User: The target is the ephrin receptor-binding domain of mouse Ephrin-A5: ADRYAVYWNSSNPRFQRGDYHIDVCINDYLDVFCPHYEDSVPEDKTERYVLYMVNFDGYSACDHTSKGFKRWECNRPHSPNGPLKFSEKFQLFTPFSLGFEFRPGREYFYISSAIPDNGRRSCLKLKVFVRPTN

The starting minibinder is: GPIESLEDVRDFLRFAREMVRQIERAGEITEKSREALSNALSFARFYYRRFGEEFQEELQELISKIKELLAQ

Backbone model:
């Protein structure tokens, strides 16, 4: 199984191009790394985000408010245990119905909104294509 | 596990090196690039403390480069 690391911050060159995508297989992982700063950086100078899974319309418009599902909060920029890391396993079935099920041949979309809300001025978004099994 | 943690450092090094190259190409250090460099420095120091022997030279090189850029 492969892992795909995404550093979720506005200075990541992959986000600056506006076409950040990954092609994954079933049972691969997405690892999202939240921004993290030394204590000497004031919180208001840090990037903080709420991440949502959205449909294509939400992805295109960078709009989580209509049909977005909140996935993760990047809200601990000074966590004493180091950077927050969130993982998504692109599994077809969950044994306990605790997560999303992903289908081969389908696209999935993630966007973020800034904390505090800045009116979508800093839209970071990621497209995930799950490869067909055939 | 420990293997996953080492992959995190490899992924981070790829990300950070690309980011530093882009800042160097821009030819100036802006408020945004200082924030990006500070973020990367925090990750580099975290990984260095946690995995001091593995990737030691690579992380030290990156830390030194970031500090050099931040001093401008």
């Amino acid at each position: 199984a492969d892992r795909y690391a995404v550093y979720w911050n506005s200075s990541n060159p992959r986000f600056q191009r506006g076409d950040y995508h990954i092609d994954v297989c079933i049972n691969d992982y997405l690892d999202v790394f939240c921004p993290h700063y030394e204590d000497s950086v004031p919180e208001d100078k840090t990037e903080r985000y709420v991440l949502y899974m959205v449909n294509f319309d939400g992805y295109s418009a960078c709009d989580h408010t209509s049909k977005g599902f909140k996935r993760w909060e990047c809200n601990r920029p000074h966590s004493p245990n180091g950077p927050l890391k969130f993982s998504e396993k692109f599994q077809l079935f969950t044994p306990f119905s605790l997560g999303f099920e992903f289908r081969p041949g389908r696209e999935y979309f993630y966007i973020s909104s800034a904390i505090p809300d800045n009116g979508r001025r800093s839209c970071l978004k990621l497209k995930v294509f799950v490869r067909p099994t055939n | 596990g420990p293997i996953e943690s080492l992959e995190d450092v490899r992924d981070f090094l790829r990300f950070a090196r690309e980011m530093v190259r882009q800042i160097e190409r821009a030819g100036e250090i802006t408020e945004k690039s200082r924030e990006a460099l500070s973020n990367a420095l925090s990750f580099a120091r975290f990984y260095y403390r946690r995995f001091g022997e593995e990737f030691q030279e690579e992380l030290q090189e990156l830390i030194s480069k970031i500090k050099e850029l931040l001093a401008q």

All structures and binding outcomes here are computed predictions, not measurements.

The first round changes binder Glu18 to Trp, Gln22 to Asp and Ser38 to Met. Is binding up, down or flat?

Advisor: Up, by a large predicted margin. Trp18 rests against target Pro13, as the glutamate did, while Asp22 gives up the glutamine's contact with that proline. Met38 only grazes target Val41. Elsewhere, binder Lys32 and Ala36 gain contacts with target Ser11. The replacements arrive together, so none can take the credit alone. This design becomes the template, the best so far and the base for further replacements.

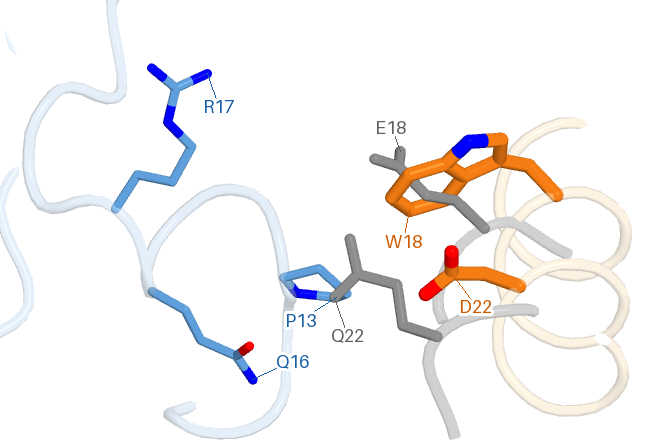
Glu18 to Trp and Gln22 to Asp near target Pro13, Gln16 and Arg17, with old side chains gray, new ones orange and target residues blue. Only one of the repeated predictions is pictured each time, with dashes for its possible hydrogen bonds; a bond that most other predictions lack is treated as absent in the text.

User: Relative to the template, would Glu35 to Arg be expected to raise or lower binding?

Advisor: Raise it, most likely. Glu35, on the binder's second helix, sits close to another negative charge, target Glu47. Arginine forms a salt bridge with that residue and also lies against target Tyr37. Relief of the charge repulsion is a plausible reason for the gain. Arg35 joins the template.

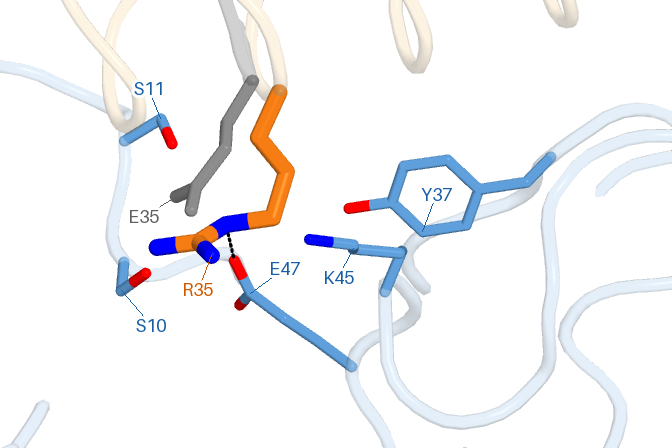
Glu35 to Arg beside target Tyr37, Lys45 and Glu47.

User: Is Ala36 to Arg with Ser42 to Tyr a gain-of-affinity pair?

Advisor: No, predicted affinity falls sharply, and the binder cannot be placed reliably on the target. In the template, Ala36 just reaches target Ser11, while Ser42 sits against target Tyr37 and hydrogen bonds to target His36 and the Glu38 backbone. Much larger side chains may not fit these spots, though either could be responsible. The template stands.

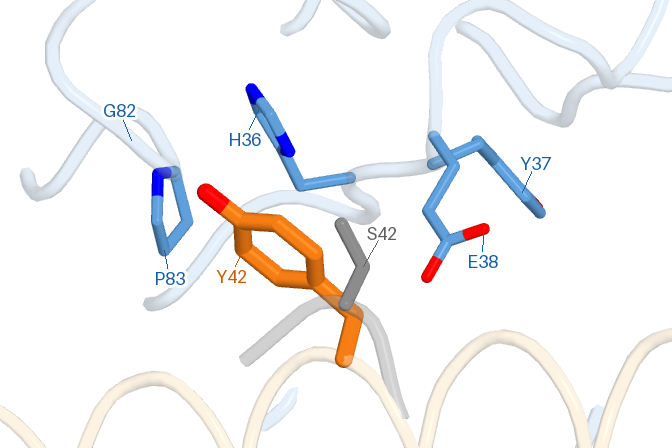
Ser42 to Tyr among target His36, Tyr37 and Glu38.

User: Is the Phe15 to Lys variant going to bind worse?

Advisor: Yes, it is predicted to. Phe15, on the binder's first helix, lies against target Tyr7 and Asn12. Lysine keeps only the Tyr7 contact, and binder Phe12 loses its backbone hydrogen bond to that tyrosine. This patch seems to suit a flat aromatic ring better than a flexible, charged chain. Phe15 stays.

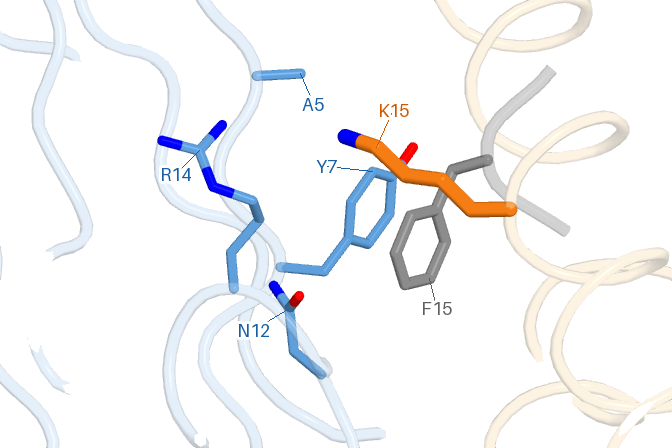
Phe15 to Lys near target Tyr7 and Asn12.

User: Can I order Tyr47 to Ile without worrying about losing binding?

Advisor: No, binding is expected to drop steeply. Binder Tyr47 only brushes target Phe33, and isoleucine makes no lasting target contact, so direct contacts do not explain a loss this large. Binder Asp8 also loses touch with Phe33. The tyrosine may support the binder's fold or its neighbors at the interface, and the template keeps it.

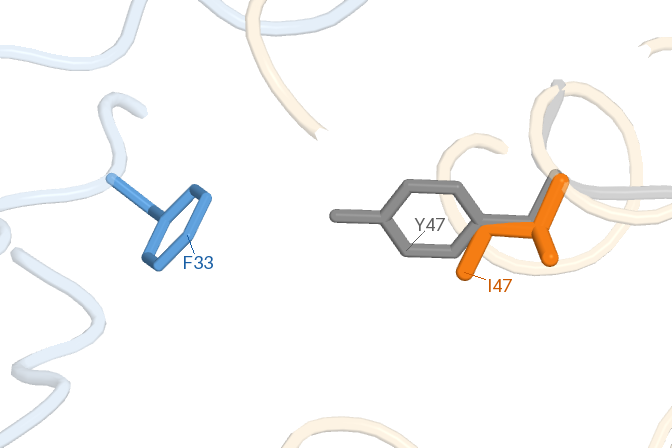
Tyr47 to Ile beside target Phe33.

User: Should Phe15 to Tyr, Asp22 to Arg and Met38 to His go into affinity maturation?

Advisor: Yes, together they boost predicted binding. Tyr15 keeps the ring contacts with target Tyr7 and Asn12 and adds a hydrogen bond to target Asn9. Arg22 reaches target Pro13, which the aspartate hardly met. His38 touches target Tyr37 and Val41, as the methionine did. The added hydroxyl and the longer reach could both help, but their shares cannot be separated. All three enter the template.

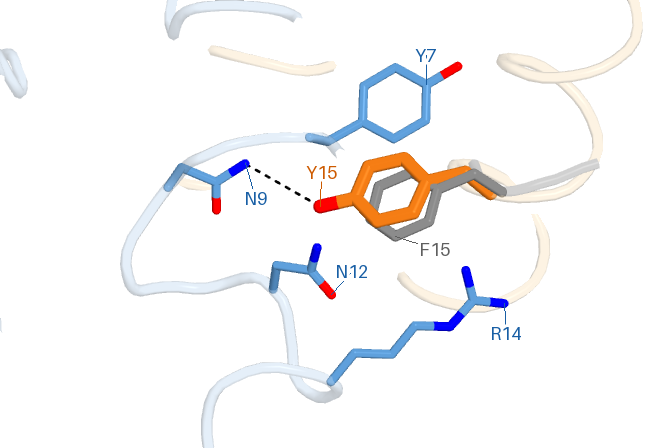
Phe15 to Tyr among target Tyr7, Asn9 and Asn12.

User: Up, down or flat: binding after Trp18 to Glu?

Advisor: Flat, as modelled. Tryptophan contacts target Pro13 and Arg14, while glutamate keeps only Pro13. Since this restores the starting residue at no clear cost, the large ring appears dispensable in this template, although it was part of the first round's gain. With no improvement, Trp18 stays.

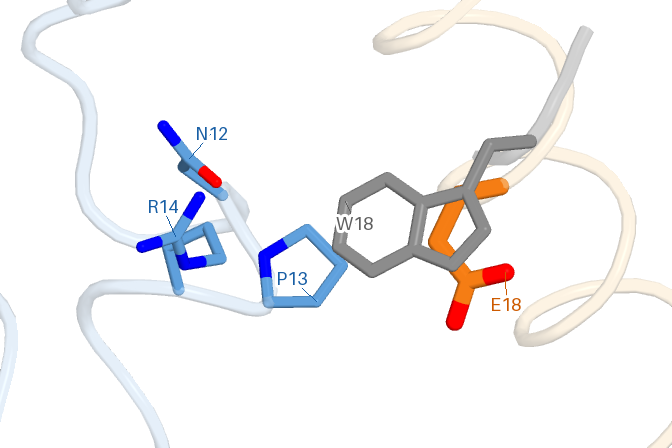
Trp18 to Glu near target Pro13 and Arg14.

User: Would Trp18 to Glu, Lys32 to Leu and Ser42 to Ala together raise or lower binding?

Advisor: Neither; predicted binding is about unchanged. Glu18 has no stable target contact here, and Leu32 loses the lysine's hydrogen bonds with target Ser10 and Ser11. Ala42 gives up the serine's hydrogen bonds but still nestles against target His36 and Tyr37. New backbone hydrogen bonds from binder Gly1 may offset these losses. The template is unchanged.

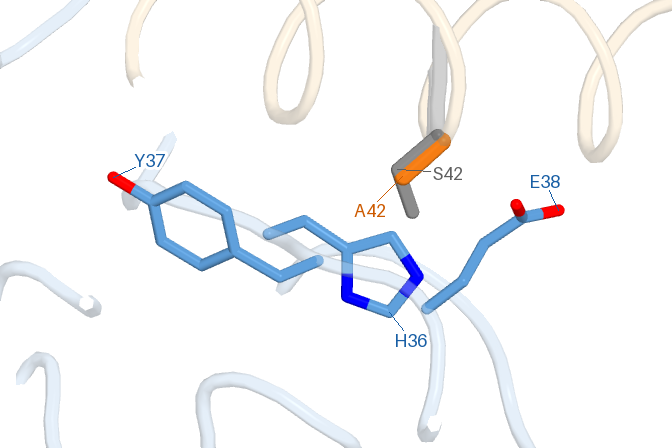
Ser42 to Ala beside target His36, Tyr37 and Glu38.

User: Do Ala36 to Asn, Phe43 to Val and Arg45 to Asn bring a gain in affinity?

Advisor: No, they greatly reduce computed affinity. Binder Phe43 spans target Tyr7, Phe33 and Pro83, whereas valine reaches only the proline. Asn45 trades a salt bridge with target Glu38 for a hydrogen bond, and Asn36 comes up against target Ser11. Uncovering the aromatic patch is a plausible cost, though this round does not isolate it. None is kept.

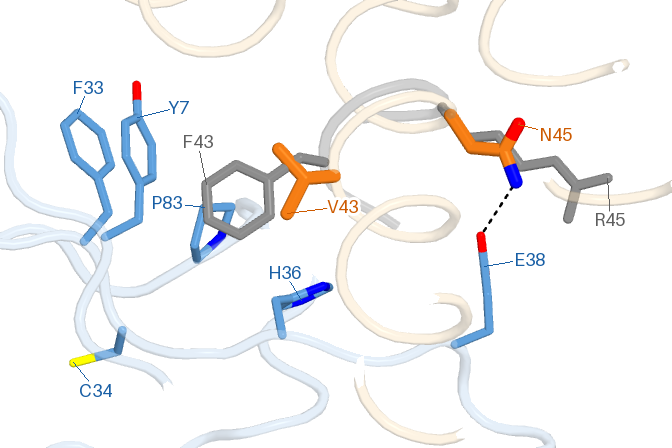
Phe43 to Val and Arg45 to Asn near target Tyr7, Phe33, Glu38 and Pro83.

User: Will a variant with Ser42 to Ala, Arg50 to Lys and Lys65 to Arg bind worse?

Advisor: No, about equally, by prediction. Binder positions 50 and 65 keep their positive charge and make no sustained target contact before or after. Ala42 again fits against target His36 and Tyr37 without the serine's hydrogen bonds, suggesting that a compact shape matters more here than the hydroxyl. The template stands.

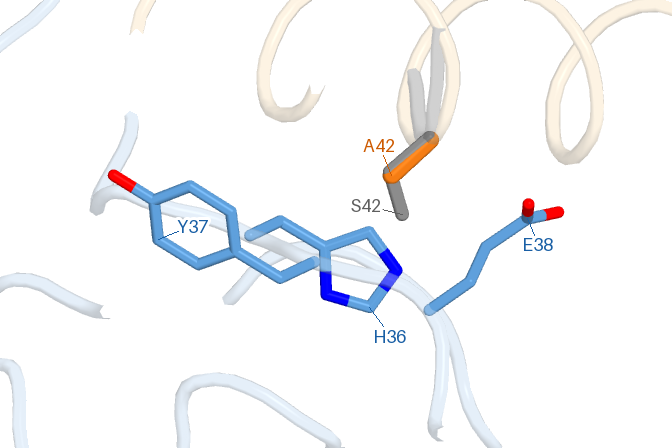
Ser42 to Ala with target His36, Tyr37 and Glu38.

User: Can I order Lys32 to Leu, Ser42 to Ala and Arg50 to Lys without losing binding?

Advisor: Yes, binding is expected to hold steady. Leu32 touches target Ser11 without the lysine's hydrogen bonds, Ala42 sits as before, and Lys50 stays off the interface. The hydrogen bonds at binder positions 32 and 42 again look optional, but nothing is gained or carried forward.

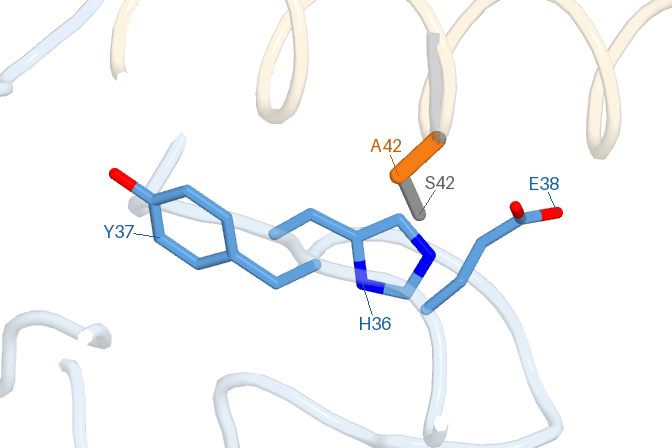
Ser42 to Ala next to target His36, Tyr37 and Glu38.

User: Should Glu4 to Trp and His38 to Ile go into affinity maturation?

Advisor: They are optional; modelled binding seems unaffected. In the binder's N-terminal loop, Trp4 exchanges a salt bridge with target Arg3 for contact with target Phe33, Pro83 and Lys85. Ile38 meets target Tyr37 and Val41, like the histidine. Binder Phe43 loses contact with target Tyr7, so gains and losses may cancel. Neither replacement is adopted.

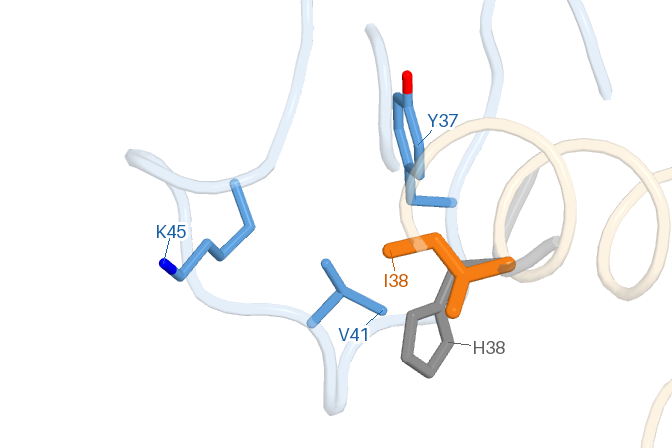
His38 to Ile near target Tyr37, Val41 and Lys45.

User: After Asp11 to Phe, Trp18 to Leu and Lys32 to Tyr, is binding up, down or flat?

Advisor: Flat, in the prediction. Phe11 lies against target Arg3 and Ala5. Tyr32 keeps the hydrogen bond to the backbone of target Ser10 and also bonds to target Gln16. Leu18, however, lets go of target Pro13 and Arg14. The new aromatic contacts bring no net benefit in this combination, and the template stays.

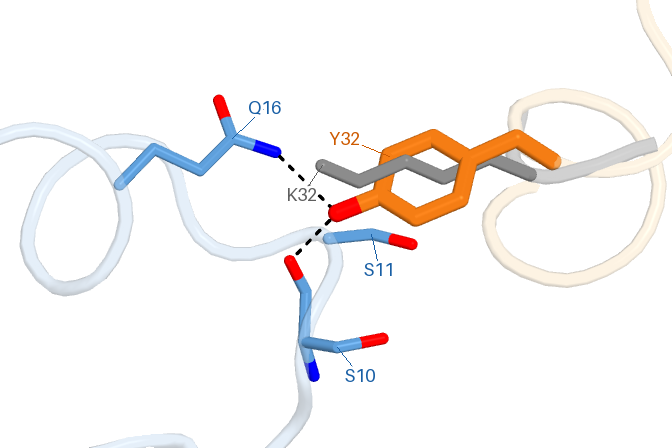
Lys32 to Tyr beside target Ser10, Ser11 and Gln16.

User: Relative to the template, would Trp18 to Ile, Arg22 to Leu and Ser42 to His raise or lower binding?

Advisor: Lower it, and the predicted drop is large. Ile18 only skims target Arg14, while Leu22 still meets target Pro13. His42 hydrogen bonds to target His36 and presses against target Tyr37 and Glu38, but the binder shifts, and its Glu31 loses a salt bridge with target Lys45. As in the round with Tyr42, bulk at this position is a suspect, without being tested alone. None is kept.

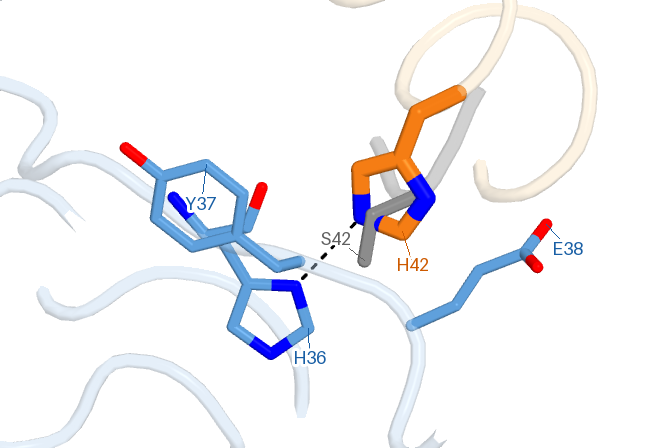
Ser42 to His among target His36, Tyr37 and Glu38.

User: Is Phe46 to Trp a gain-of-affinity replacement?

Advisor: No, computed affinity is about unchanged. Either ring, projecting from the binder's second helix, covers the target loop at Asn81, Gly82 and Pro83. Phenylalanine apparently supplies as much surface as this loop can use, and it remains in the template.

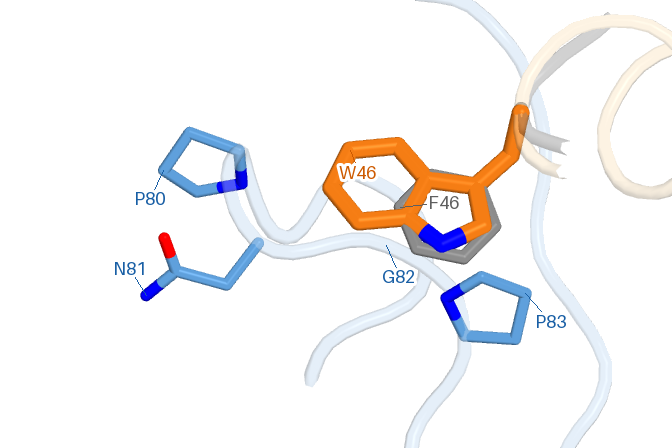
Phe46 to Trp near target Asn81, Gly82 and Pro83.

User: Is the Ala36 to Phe variant going to bind worse?

Advisor: Yes, though the predicted loss is slight. Despite its size, phenylalanine only grazes target Ser11, as alanine does. Meanwhile, binder Tyr15 loses contact with target Asn12, and binder Arg35 loses its salt bridge with target Glu47. The ring may disturb its surroundings while adding little itself. Ala36 stays.

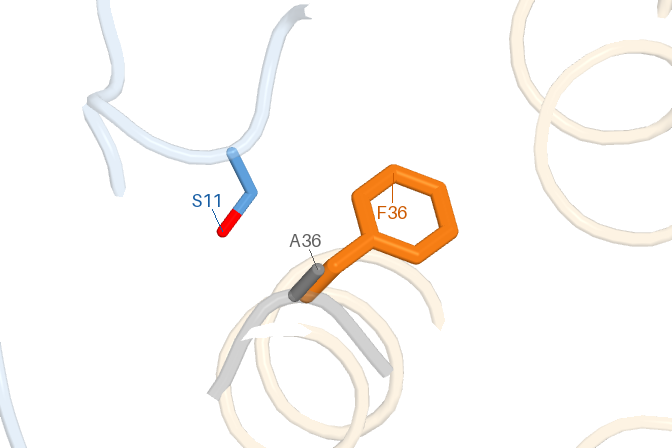
Ala36 to Phe beside target Ser11.

User: Can I order Arg35 to Val without worrying about binding?

Advisor: Yes, predicted binding holds steady. Valine keeps the contact with target Tyr37 but cannot form the salt bridge with target Glu47. This suggests that the earlier gain at binder position 35 owes more to removing the glutamate than to adding a positive charge. The template retains Arg35.

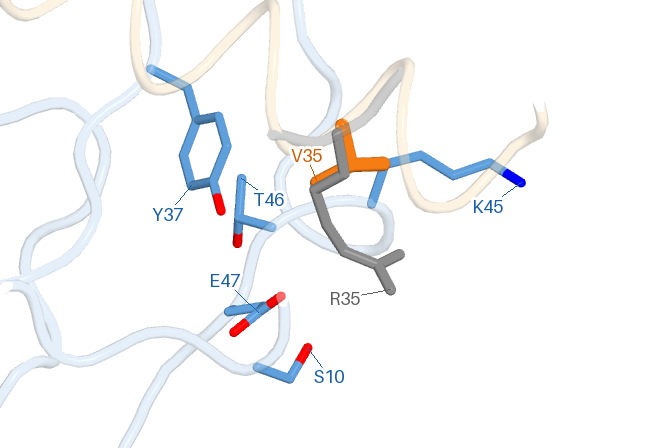
Arg35 to Val near target Tyr37, Thr46 and Glu47.

User: Should Trp18 to Glu, Arg22 to Glu and Ser42 to Gly go into affinity maturation?

Advisor: No, they undermine predicted binding. Glu22 keeps contact with target Pro13 and gains a salt bridge with target Arg17, but Glu18 scarcely reaches either. Gly42 has only glancing contact with target His36, Tyr37 and Glu38. Since Glu18 alone is tolerated, suspicion falls on the added negative charge or on glycine, which leaves a gap and tends to destabilize helices. The template stands.

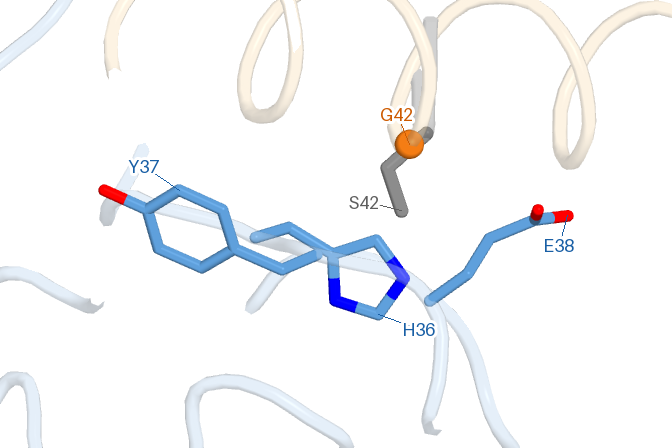
Ser42 to Gly beside target His36, Tyr37 and Glu38.

User: Up, down or flat: binding after Glu4 to Phe and Ala40 to Leu?

Advisor: Up, according to the prediction. Phe4 leaves the salt bridge with target Arg3 and settles against target Phe33, Pro83 and Lys85, while the backbone of binder Ile3 hydrogen bonds to that lysine. Binder position 40 has no persistent target contact either way, so leucine might act through the binder's own packing. Trp4 makes similar contacts in an earlier round without a gain, which cautions against crediting Phe4 alone. Both replacements join the template.

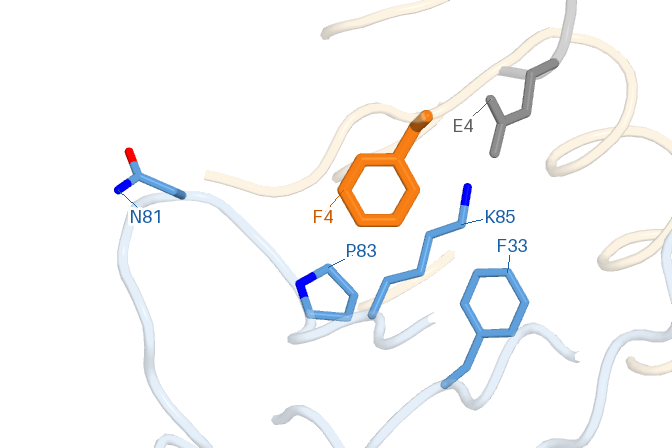
Glu4 to Phe near target Phe33, Pro83 and Lys85, with the old binder laid onto the new pose.

User: Which design ranks best overall?

Advisor: This last template, which is predicted to bind far better than the start and has a confidently modelled interface. It carries Phe4, Tyr15, Trp18, Arg22, Arg35, His38 and Leu40.

Its sequence is: GPIFSLEDVRDFLRYARWMVRRIERAGEITEKSRRALHNLLSFARFYYRRFGEEFQEELQELISKIKELLAQ

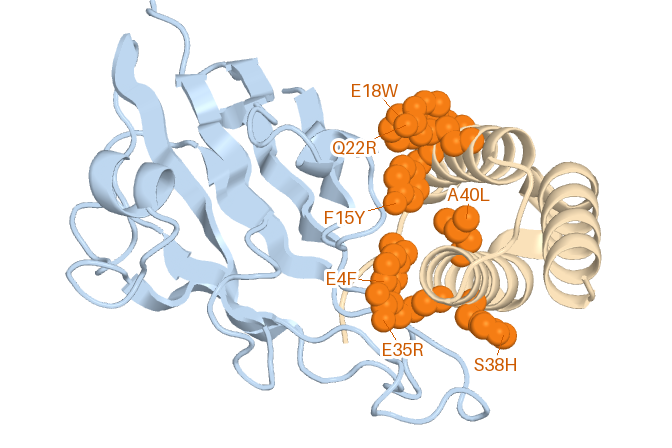
The final complex, with the target pale blue, the binder pale orange and side chains that differ from the start as orange spheres.

User: What does this target want from a binder?

Advisor: The predictions favor aromatic side chains over the target's Tyr7, Phe33 and Pro83. Binder Phe12 and Tyr15 cover the tyrosine, Phe4 and Phe43 cover the phenylalanine and proline, and Phe46 lies along the proline's loop. They also favor keeping binder Tyr47 despite its slim contact, and pairing Leu40 with Phe4.

Along the binder's second helix, they favor arginine or valine over glutamate at 35, facing target Glu47, with alanine at 36 and serine or alanine at 42. The best design also keeps salt bridges from binder Asp8 to target Lys85 and from binder Arg45 to target Glu38, though neither is tested alone. Binder positions 18, 32 and 38 appear more forgiving.

Judging from single replacements, the binder should avoid lysine at 15, glutamate at 35, isoleucine at 47 and, more mildly, phenylalanine at 36. Less certainly, the combined replacements argue against shrinking Phe43 or putting a ring or glycine at 42.